# Changes to a minibinder against bacterial acyl carrier protein

The target was a bacterial acyl carrier protein.

Target sequence: MSAVDAPASRLTPPVSERVRKIIASVIEVEIERVTDDAYLGVDLGADVLDQVELEVEIEDEFDVRFADDEFEIKRQTRVCDVIAQVQRKLAEGR

Starting binder sequence: SEAEKAVERFLNFYEKKLRRMRRIVEEEVEEEGEEESEEEKEERLREMLRRFARIFYRLFERRGGPEILDKEEVVRELMDFLLQ

Predicted starting complex, target first:
């Protein structure tokens, strides 16, 4: 294996990884607990303000703006659901 | 002041989102405050709005808030707006 310059993509992690890091940071839990099937409320302990903060931080990270009814974060929302919503928004071109 | 003007421009840009989020916080305090005095509910609302202001300060800073503004002054202006 020859030494090769790191690809530029390592400075731009996958959308799923970026979303998980935001969730872990906002809710203040270990990244290892932010699994795809984890519920934000009952599994990770997100409160109402964490839900608000997640929307703001995700908009900032991905440079998008969600309409009021376009982004759904609730106690029964899973991590994978958040990721899917972000991926859908990015596929729409913002 | 310059901080007040910069905060005002930021608030205008995010007005709809801030109103929705402020409403969410107020509803949470009222819903969970059924057994609390008015003073206790007011104190909890103030605490939650302080967290809220710190969230938006980070966004304000990243979205091009003037570097020369004093952080504490900006947070104070955000709190003053949120507490009105």
């Amino acid at each position: 294996m020859s030494a090769v310059d790191a690809p530029a993509s390592r400075l731009t992690p996958p959308v799923s990884e970026r979303v998980r890091k935001i969730i872990a940071s906002v809710i203040e839990v270990e990244i290892e607990r932010v699994t795809d099937d984890a519920y934000l409320g009952v599994d990770l302990g997100a409160d109402v303000l964490d839900q608000v903060e997640l929307e703001v931080e995700i908009e900032d990270e991905f440079d998008v703006r969600f309409a009021d009814d376009e982004f759904e974060i609730k106690r029964q929302t899973r991590v994978c659901d958040v990721i899917a919503q972000v991926q859908r928004k990015l596929a729409e071109g913002r | 002041s310059e901080a007040e003007k910069a905060v005002e421009r930021f608030l205008n840009f995010y007005e709809k989102k801030l109103r929705r989020m402020r409403r969410i916080v107020e509803e949470e305090v009222e819903e969970e405050g059924e057994e609390e005095s008015e003073e206790e509910k007011e104190e909890r609302l103030r605490e939650m709005l302080r967290r809220f202001a710190r969230i938006f300060y980070r966004l304000f800073e990243r979205r091009g808030g003037p570097e020369i503004l004093d952080k504490e002054e900006v947070v104070r202006e955000l709190m003053d707006f949120l507490l009105q």

All structures and binding effects described here were computed, and none was measured.

## Trial 1: p.Met21Leu

The change p.Met21Leu, in the binder's first helix, was predicted to leave binding about the same. Methionine had rested against target Val52 and Glu55, while the shorter leucine reached only Val52. Keeping that hydrophobic contact was apparently enough. The starting design remained the reference, the running best against which each trial was compared.

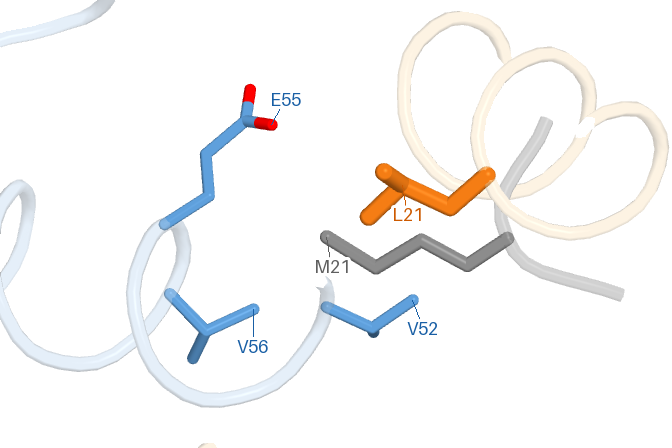
Binder p.Met21Leu beside target Val52, Glu55 and Val56, with the old side chain gray, the new one orange and target residues blue. Dashes in these pictures mark polar contacts in a single prediction; some don't hold up in repeat predictions, and the text doesn't count them.

## Trial 2: p.Tyr14Ile

Also in the first helix, p.Tyr14Ile was predicted to diminish binding and was dropped. Tyrosine had only grazed target Arg65, yet the variant could not be placed reliably on the target. So faint a contact did not explain the loss; the ring may have supported the binder's own fold.

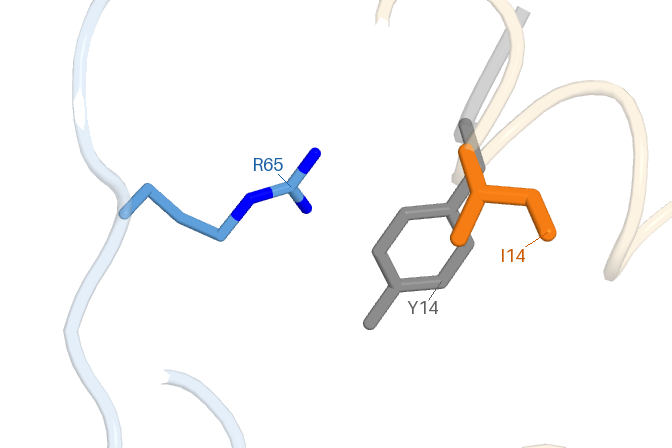
Binder p.Tyr14Ile near target Arg65.

## Trial 3: p.Tyr14Phe, p.Arg51Ala and p.Phe56Leu

Together, p.Tyr14Phe, p.Arg51Ala and p.Phe56Leu were predicted to diminish binding, and the reference stood. In the binder's second helix, Arg51 had formed a salt bridge with target Asp47 and leaned on Leu49, while Phe56 had covered target Val56. Both side chains shrank, and binder position 14 lost its hydroxyl. With the arrangement of the complex uncertain, no single change could be blamed.

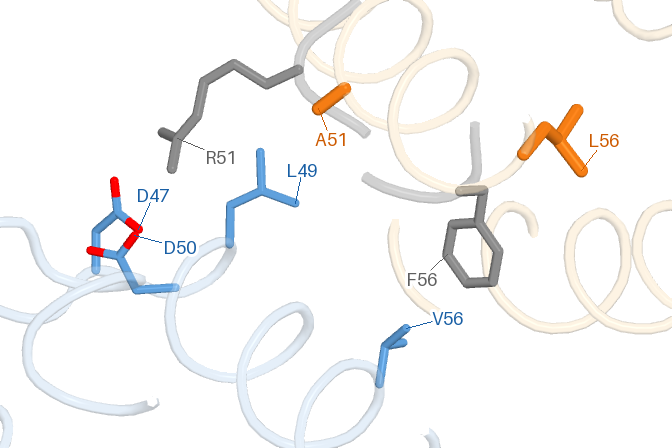
Binder p.Arg51Ala and p.Phe56Leu, laid onto the earlier design's pose, with target Asp47, Leu49, Asp50 and Val56.

## Trial 4: p.Met48Leu, p.Arg51Phe and p.Arg62Lys

The second-helix changes p.Met48Leu, p.Arg51Phe and p.Arg62Lys were predicted to diminish binding and were discarded. Binder Met48 had brushed target Leu49, and binder Arg62 had paired with target Glu57 and Asp60. No dependable model of the complex emerged. Lysine kept the charge but lacked arginine's broad guanidinium group, which suits neighbouring carboxylates, though the other changes could also have mattered.

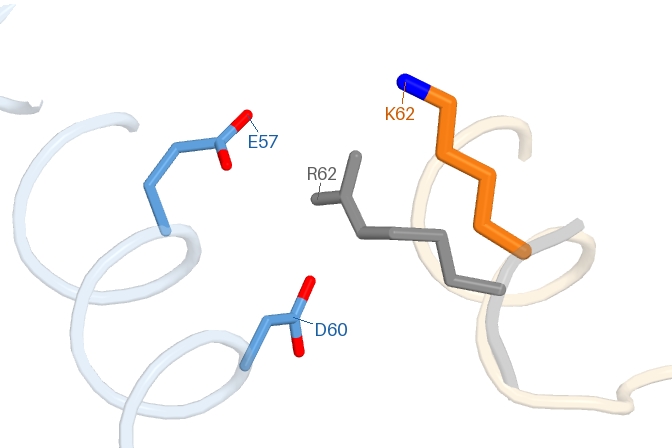
Binder p.Arg62Lys beside target Glu57 and Asp60.

## Trial 5: p.Glu28His and p.Arg51Gly

With p.Glu28His and p.Arg51Gly, predicted binding was essentially unchanged, so neither was kept. Histidine, in the first helix, lay against target Val48 as glutamate had. Glycine gave up the salt bridge to target Asp47 and scarcely met Leu49. That bridge seemed dispensable, unless removing a negative charge near this acidic target had offset its loss.

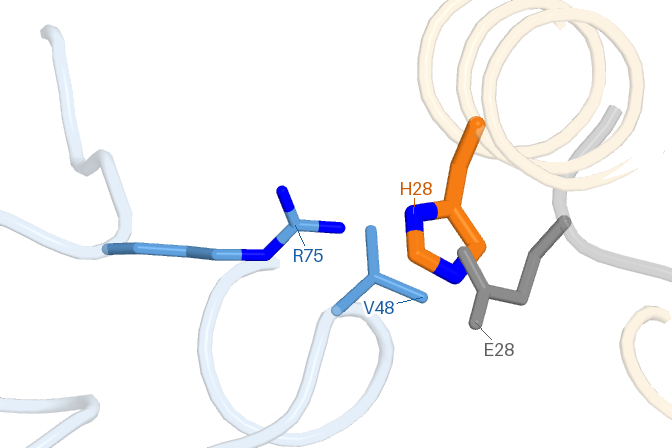
Binder p.Glu28His with target Val48 and Arg75.

## Trial 6: p.Arg63Val

On its own, p.Arg63Val was predicted to diminish binding. This second-helix arginine had formed a salt bridge with target Asp60, and the valine variant found no well-defined position on the target. A short, nonpolar side chain presumably had nothing to offer the carboxylate. The reference kept its arginine.

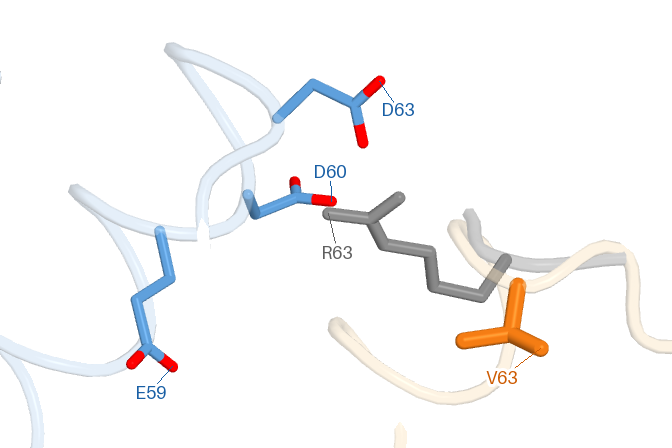
Binder p.Arg63Val, laid onto the earlier design's pose, with target Glu59, Asp60 and Asp63.

## Trial 7: p.Ile24Val, p.Met48Gln and p.Arg62Leu

Combining p.Ile24Val, p.Met48Gln and p.Arg62Leu was predicted to diminish binding, and the set was dropped. It shortened a side chain touching target Val48, put an amide near target Leu49, and removed the charge facing target Glu57 and Asp60. Any of these could have contributed, and the model was too uncertain to show new contacts.

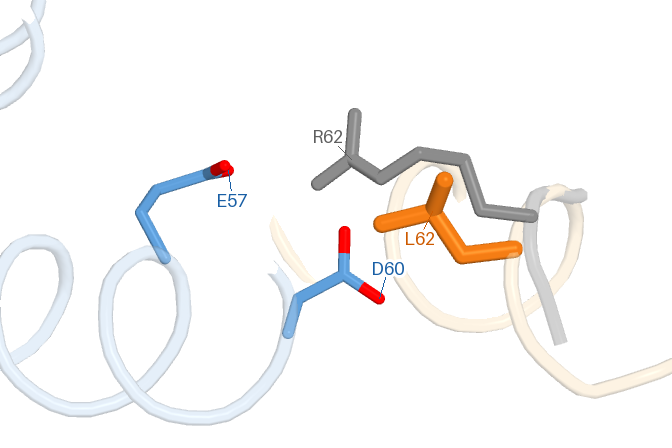
Binder p.Arg62Leu, laid onto the earlier design's pose, with target Glu57 and Asp60.

## Trial 8: p.Glu28His and p.Arg63His

The pair p.Glu28His and p.Arg63His made little difference to predicted binding and was not retained. Binder His28 again met target Val48, while binder His63 replaced the salt bridge to target Asp60 with a hydrogen bond. Set beside the valine result, this suggested that a polar partner able to reach that aspartate could suffice, at least alongside His28.

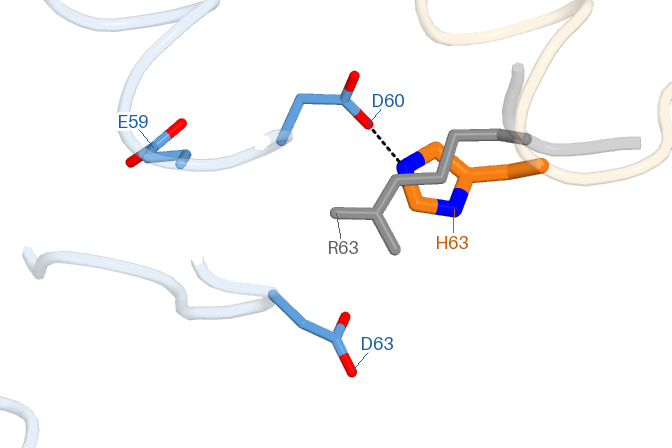
Binder p.Arg63His with target Glu59, Asp60 and Asp63.

## Trial 9: p.Arg20Tyr, p.Met21Phe and p.Val25Leu

In the first helix, p.Arg20Tyr, p.Met21Phe and p.Val25Leu were together predicted to boost binding. Arginine's salt bridges to target Glu55 and Asp68 gave way to a tyrosine that lay along Asp68 and Asp69 and hydrogen-bonded to the backbone and side chain of Asp69. Phenylalanine kept methionine's contacts and added target Val56. Leucine settled against target Val48 and Leu49, where valine had only skimmed Leu49.

Fuller coverage of the hydrophobic patch and a grip on the adjoining loop probably outweighed the lost charge, though the contributions could not be separated. This variant became the reference.

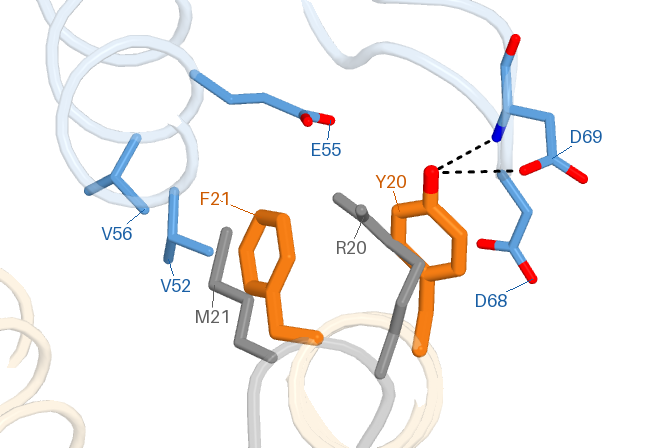
Binder p.Arg20Tyr and p.Met21Phe with target Val52, Glu55, Val56, Asp68 and Asp69.

## Trial 10: p.Lys17Tyr

The first-helix change p.Lys17Tyr was predicted to diminish binding sharply and was rejected. Lysine had bridged target Glu55 and Glu59 and hydrogen-bonded to the backbone of Phe66. The variant had no reliable placement, probably because a bulky, neutral ring could not replace an ammonium group nestled among those oxygens.

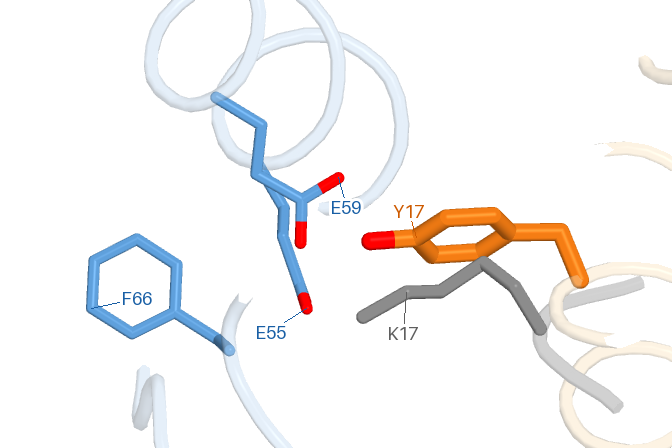
Binder p.Lys17Tyr, laid onto the earlier design's pose, with target Glu55, Glu59 and Phe66.

## Trial 11: p.Phe21Thr and p.Arg51Val

Introducing p.Phe21Thr with p.Arg51Val was predicted to diminish binding, leaving the reference in place. The phenylalanine had spanned target Val52, Glu55 and Val56, and the arginine had engaged target Asp47 and Leu49. The new contacts were unresolved. Since glycine had been tolerated at binder position 51 in another setting, the small, polar threonine seemed the likelier cause.

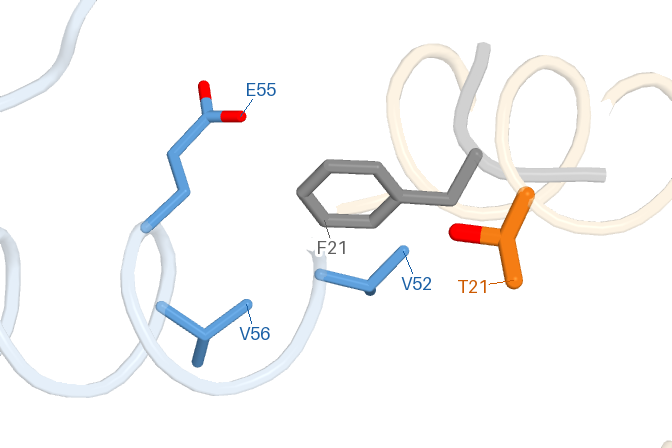
Binder p.Phe21Thr with target Val52, Glu55 and Val56.

## Trial 12: p.Tyr20Asn and p.Leu59Asn

Jointly, p.Tyr20Asn and p.Leu59Asn were predicted to diminish binding greatly, and both were discarded. The complex could not be modelled with confidence. Asparagine may have been too short to copy tyrosine's hydrogen bonds to target Asp69, and too polar to replace the second-helix leucine against target Val56.

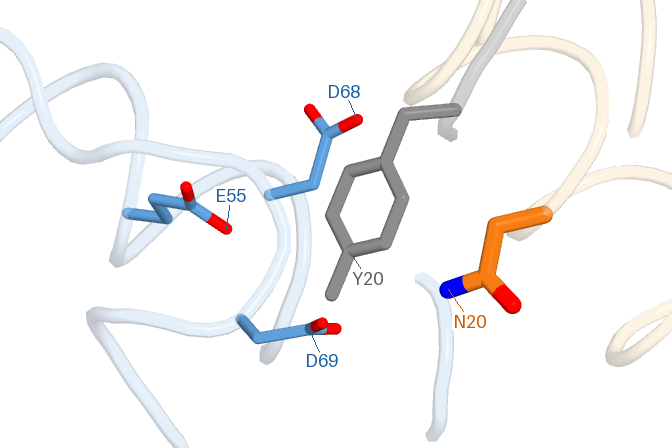
Binder p.Tyr20Asn with target Glu55, Asp68 and Asp69.

## Trial 13: p.Tyr20Gln and p.Arg58Val

The changes p.Tyr20Gln and p.Arg58Val were predicted to diminish binding steeply and were not kept. Glutamine lacked the flat ring that had rested along target Asp68 and Asp69, and valine, in the second helix, could not reproduce arginine's salt bridge to target Glu53. The variant's position was again uncertain, and either loss could have been responsible.

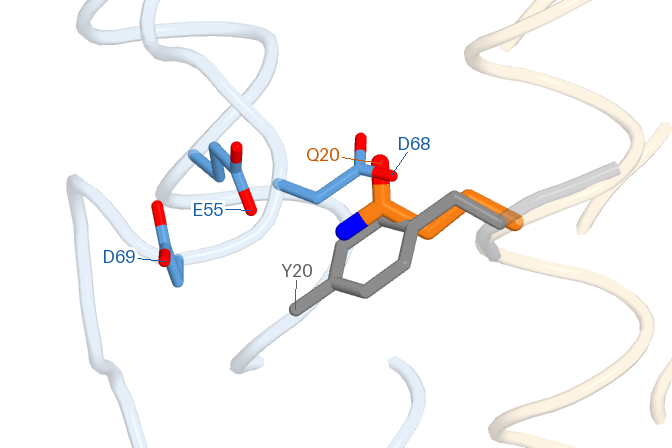
Binder p.Tyr20Gln with target Glu55, Asp68 and Asp69.

## Trial 14: p.Leu59Arg and p.Arg62Val

Pairing p.Leu59Arg with p.Arg62Val was predicted to diminish binding, so the reference held. The new arginine preserved leucine's contact with target Val56 and gained a salt bridge to Asp60. Valine, however, made no lasting contact where binder Arg62 had held target Glu57 and Asp60. The relocated charge apparently did not make up for leaving Glu57 without that partner.

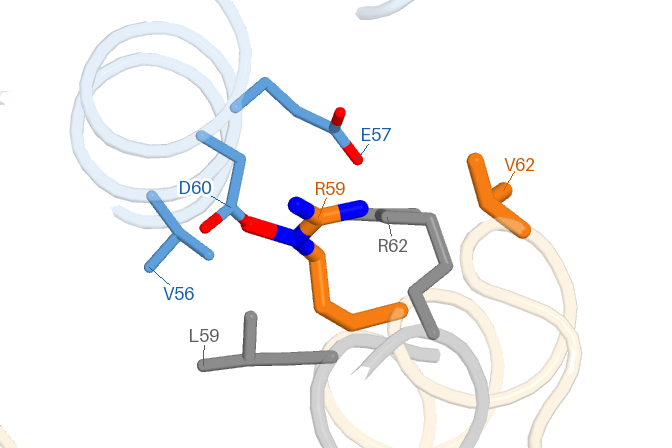
Binder p.Leu59Arg and p.Arg62Val with target Val56, Glu57 and Asp60.

## Trial 15: p.Phe13Tyr and p.Glu28His

The first-helix pair p.Phe13Tyr and p.Glu28His was predicted to boost binding and became the reference. Tyrosine kept phenylalanine's contact with target Arg65 and added a hydrogen bond to it, while histidine maintained the contact with target Val48. The new hydroxyl was an appealing explanation, since His28 had appeared earlier without a net gain, but neither change was tried alone.

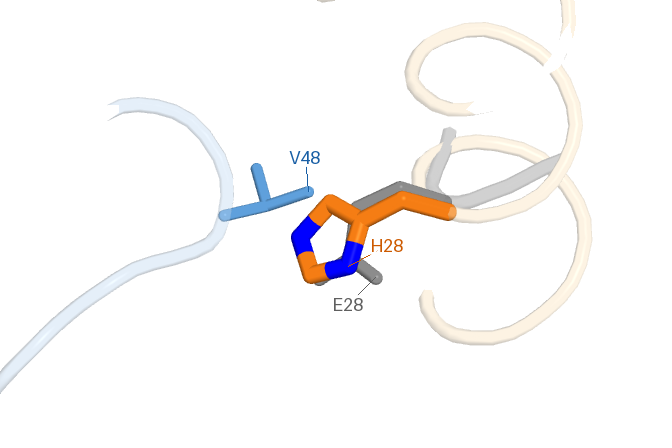
Binder p.Glu28His beside target Val48.

## Trial 16: p.Tyr14His, p.Lys17Leu and p.Tyr20Phe

Taken together, p.Tyr14His, p.Lys17Leu and p.Tyr20Phe were predicted to diminish binding severely and were dropped. No trustworthy arrangement was found. Leucine removed the charge serving target Glu55 and Glu59, phenylalanine lacked the hydroxyl to bond with the backbone of target Asp69, and histidine replaced a ring that had just reached target Arg65. Given trial 10, losing the lysine might have been enough.

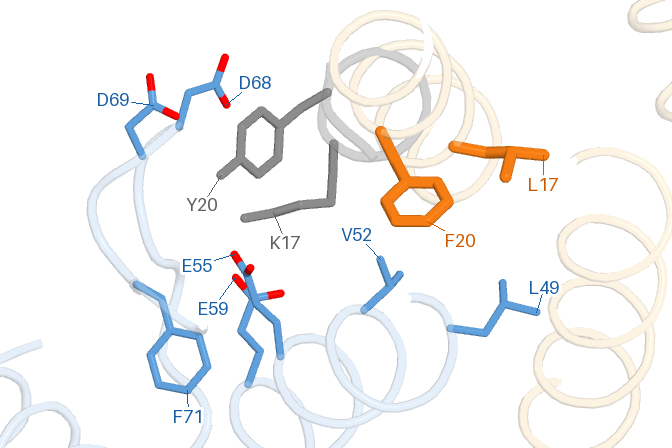
Binder p.Tyr20Phe and p.Lys17Leu, laid onto the earlier design's pose, with target Leu49, Val52, Glu55, Glu59, Asp68, Asp69 and Phe71.

## Trial 17: p.Lys16Asn, p.Arg51Phe and p.Ile55Phe

Predicted binding held roughly level with p.Lys16Asn, p.Arg51Phe and p.Ile55Phe, and the reference was unchanged. Asparagine lost lysine's glancing contact with target Asp68. Binder Phe51 stayed against target Leu49 but surrendered the bridge to Asp47. Binder Phe55, in the second helix, extended isoleucine's contact with target Glu53 to Val56 and Glu57, and binder Ile24 now reached target Val52. Added packing may have balanced the lost charges.

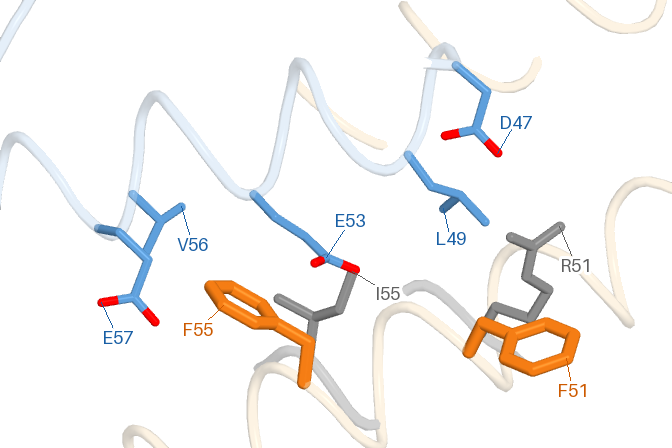
Binder p.Ile55Phe and p.Arg51Phe with target Asp47, Leu49, Glu53, Val56 and Glu57.

## Trial 18: p.Phe52Leu

The single change p.Phe52Leu, in the second helix, was predicted to boost binding strongly and became the reference. Phenylalanine had pressed against target Val52, whereas leucine only brushed Leu49 and Val52; meanwhile binder Ile55 gained contact with target Val56. These contacts hardly explained so large a gain. Perhaps the smaller side chain relieved crowding beside the enlarged binder residues 21 and 25, letting the helices seat better.

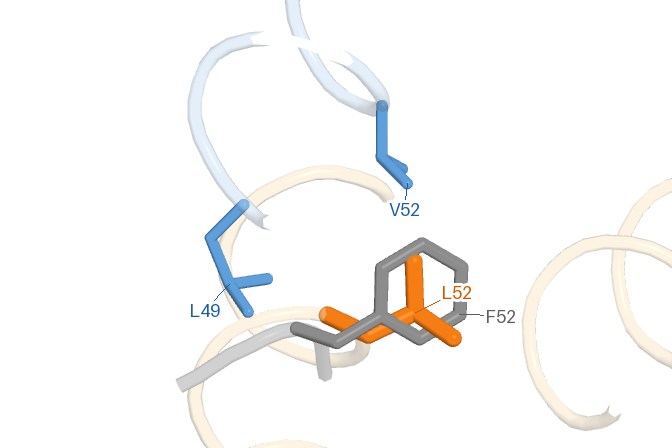
Binder p.Phe52Leu with target Leu49 and Val52.

## Trial 19: p.Met48Leu, p.Ile55Arg and p.Arg63Gln

The combination of p.Met48Leu, p.Ile55Arg and p.Arg63Gln was predicted to diminish binding markedly and was discarded. Leucine kept methionine's contact with target Leu49, and binder Ile24 gained one with target Val52. Binder Arg55 lay against target Leu49 and Glu53, hydrogen-bonding to the former's backbone and forming a salt bridge with the latter, but lost isoleucine's contact with Val56. Glutamine only grazed target Asp60, formerly held by a salt bridge. The losses at target Val56 and Asp60 may have outweighed the new bonds.

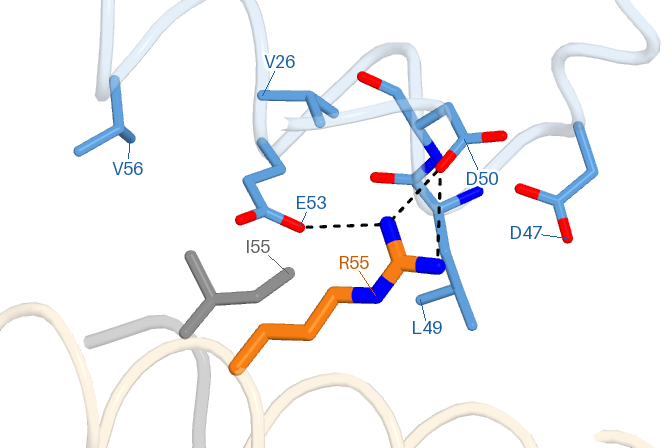
Binder p.Ile55Arg with target Val26, Asp47, Leu49, Asp50, Glu53 and Val56.

## The final design

The best design came from trial 18 and carried p.Phe13Tyr, p.Arg20Tyr, p.Met21Phe, p.Val25Leu, p.Glu28His and p.Phe52Leu. It was predicted to bind far better than the starting design, with a confidently modelled interface.

Final binder sequence: SEAEKAVERFLNYYEKKLRYFRRILEEHVEEEGEEESEEEKEERLREMLRRLARIFYRLFERRGGPEILDKEEVVRELMDFLLQ

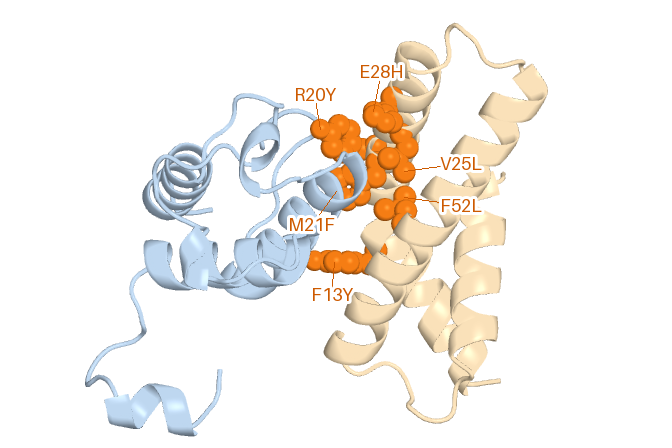
The whole final complex, with the target pale blue, the binder pale orange and side chains that differ from the start shown as orange spheres.

## What this target wants from a binder

The predictions favored hydrophobic cover for target Val48, Leu49, Val52 and Val56, supplied by binder Phe21, Leu25, Met48, Ile55 and Phe56, with His28 at the edge. Fit seemed to matter more than bulk, since leucine was much preferred to phenylalanine at binder position 52.

Around that patch, they favored positive side chains facing the target's acids. Binder Lys17, serving target Glu55, Glu59 and the Phe66 backbone, had the clearest support. Binder Arg58 met target Glu53, binder Arg62 met Glu57 and Asp60, and binder Arg63 met Asp60, where histidine also appeared acceptable. Binder Arg51, opposite target Asp47, was more negotiable.

Along the target's loop, the favored design offered rings with hydroxyls, binder Tyr13 for Arg65 and binder Tyr20 for Asp69, while binder Arg23 paired with Asp68.

The predictions argued against tyrosine at binder position 17, isoleucine at 14 and valine at 63. Less directly, because those changes came in groups, they discouraged replacing binder Tyr20 or Arg62, putting small polar residues against the hydrophobic patch, and trading hydrophobic cover for a new salt bridge.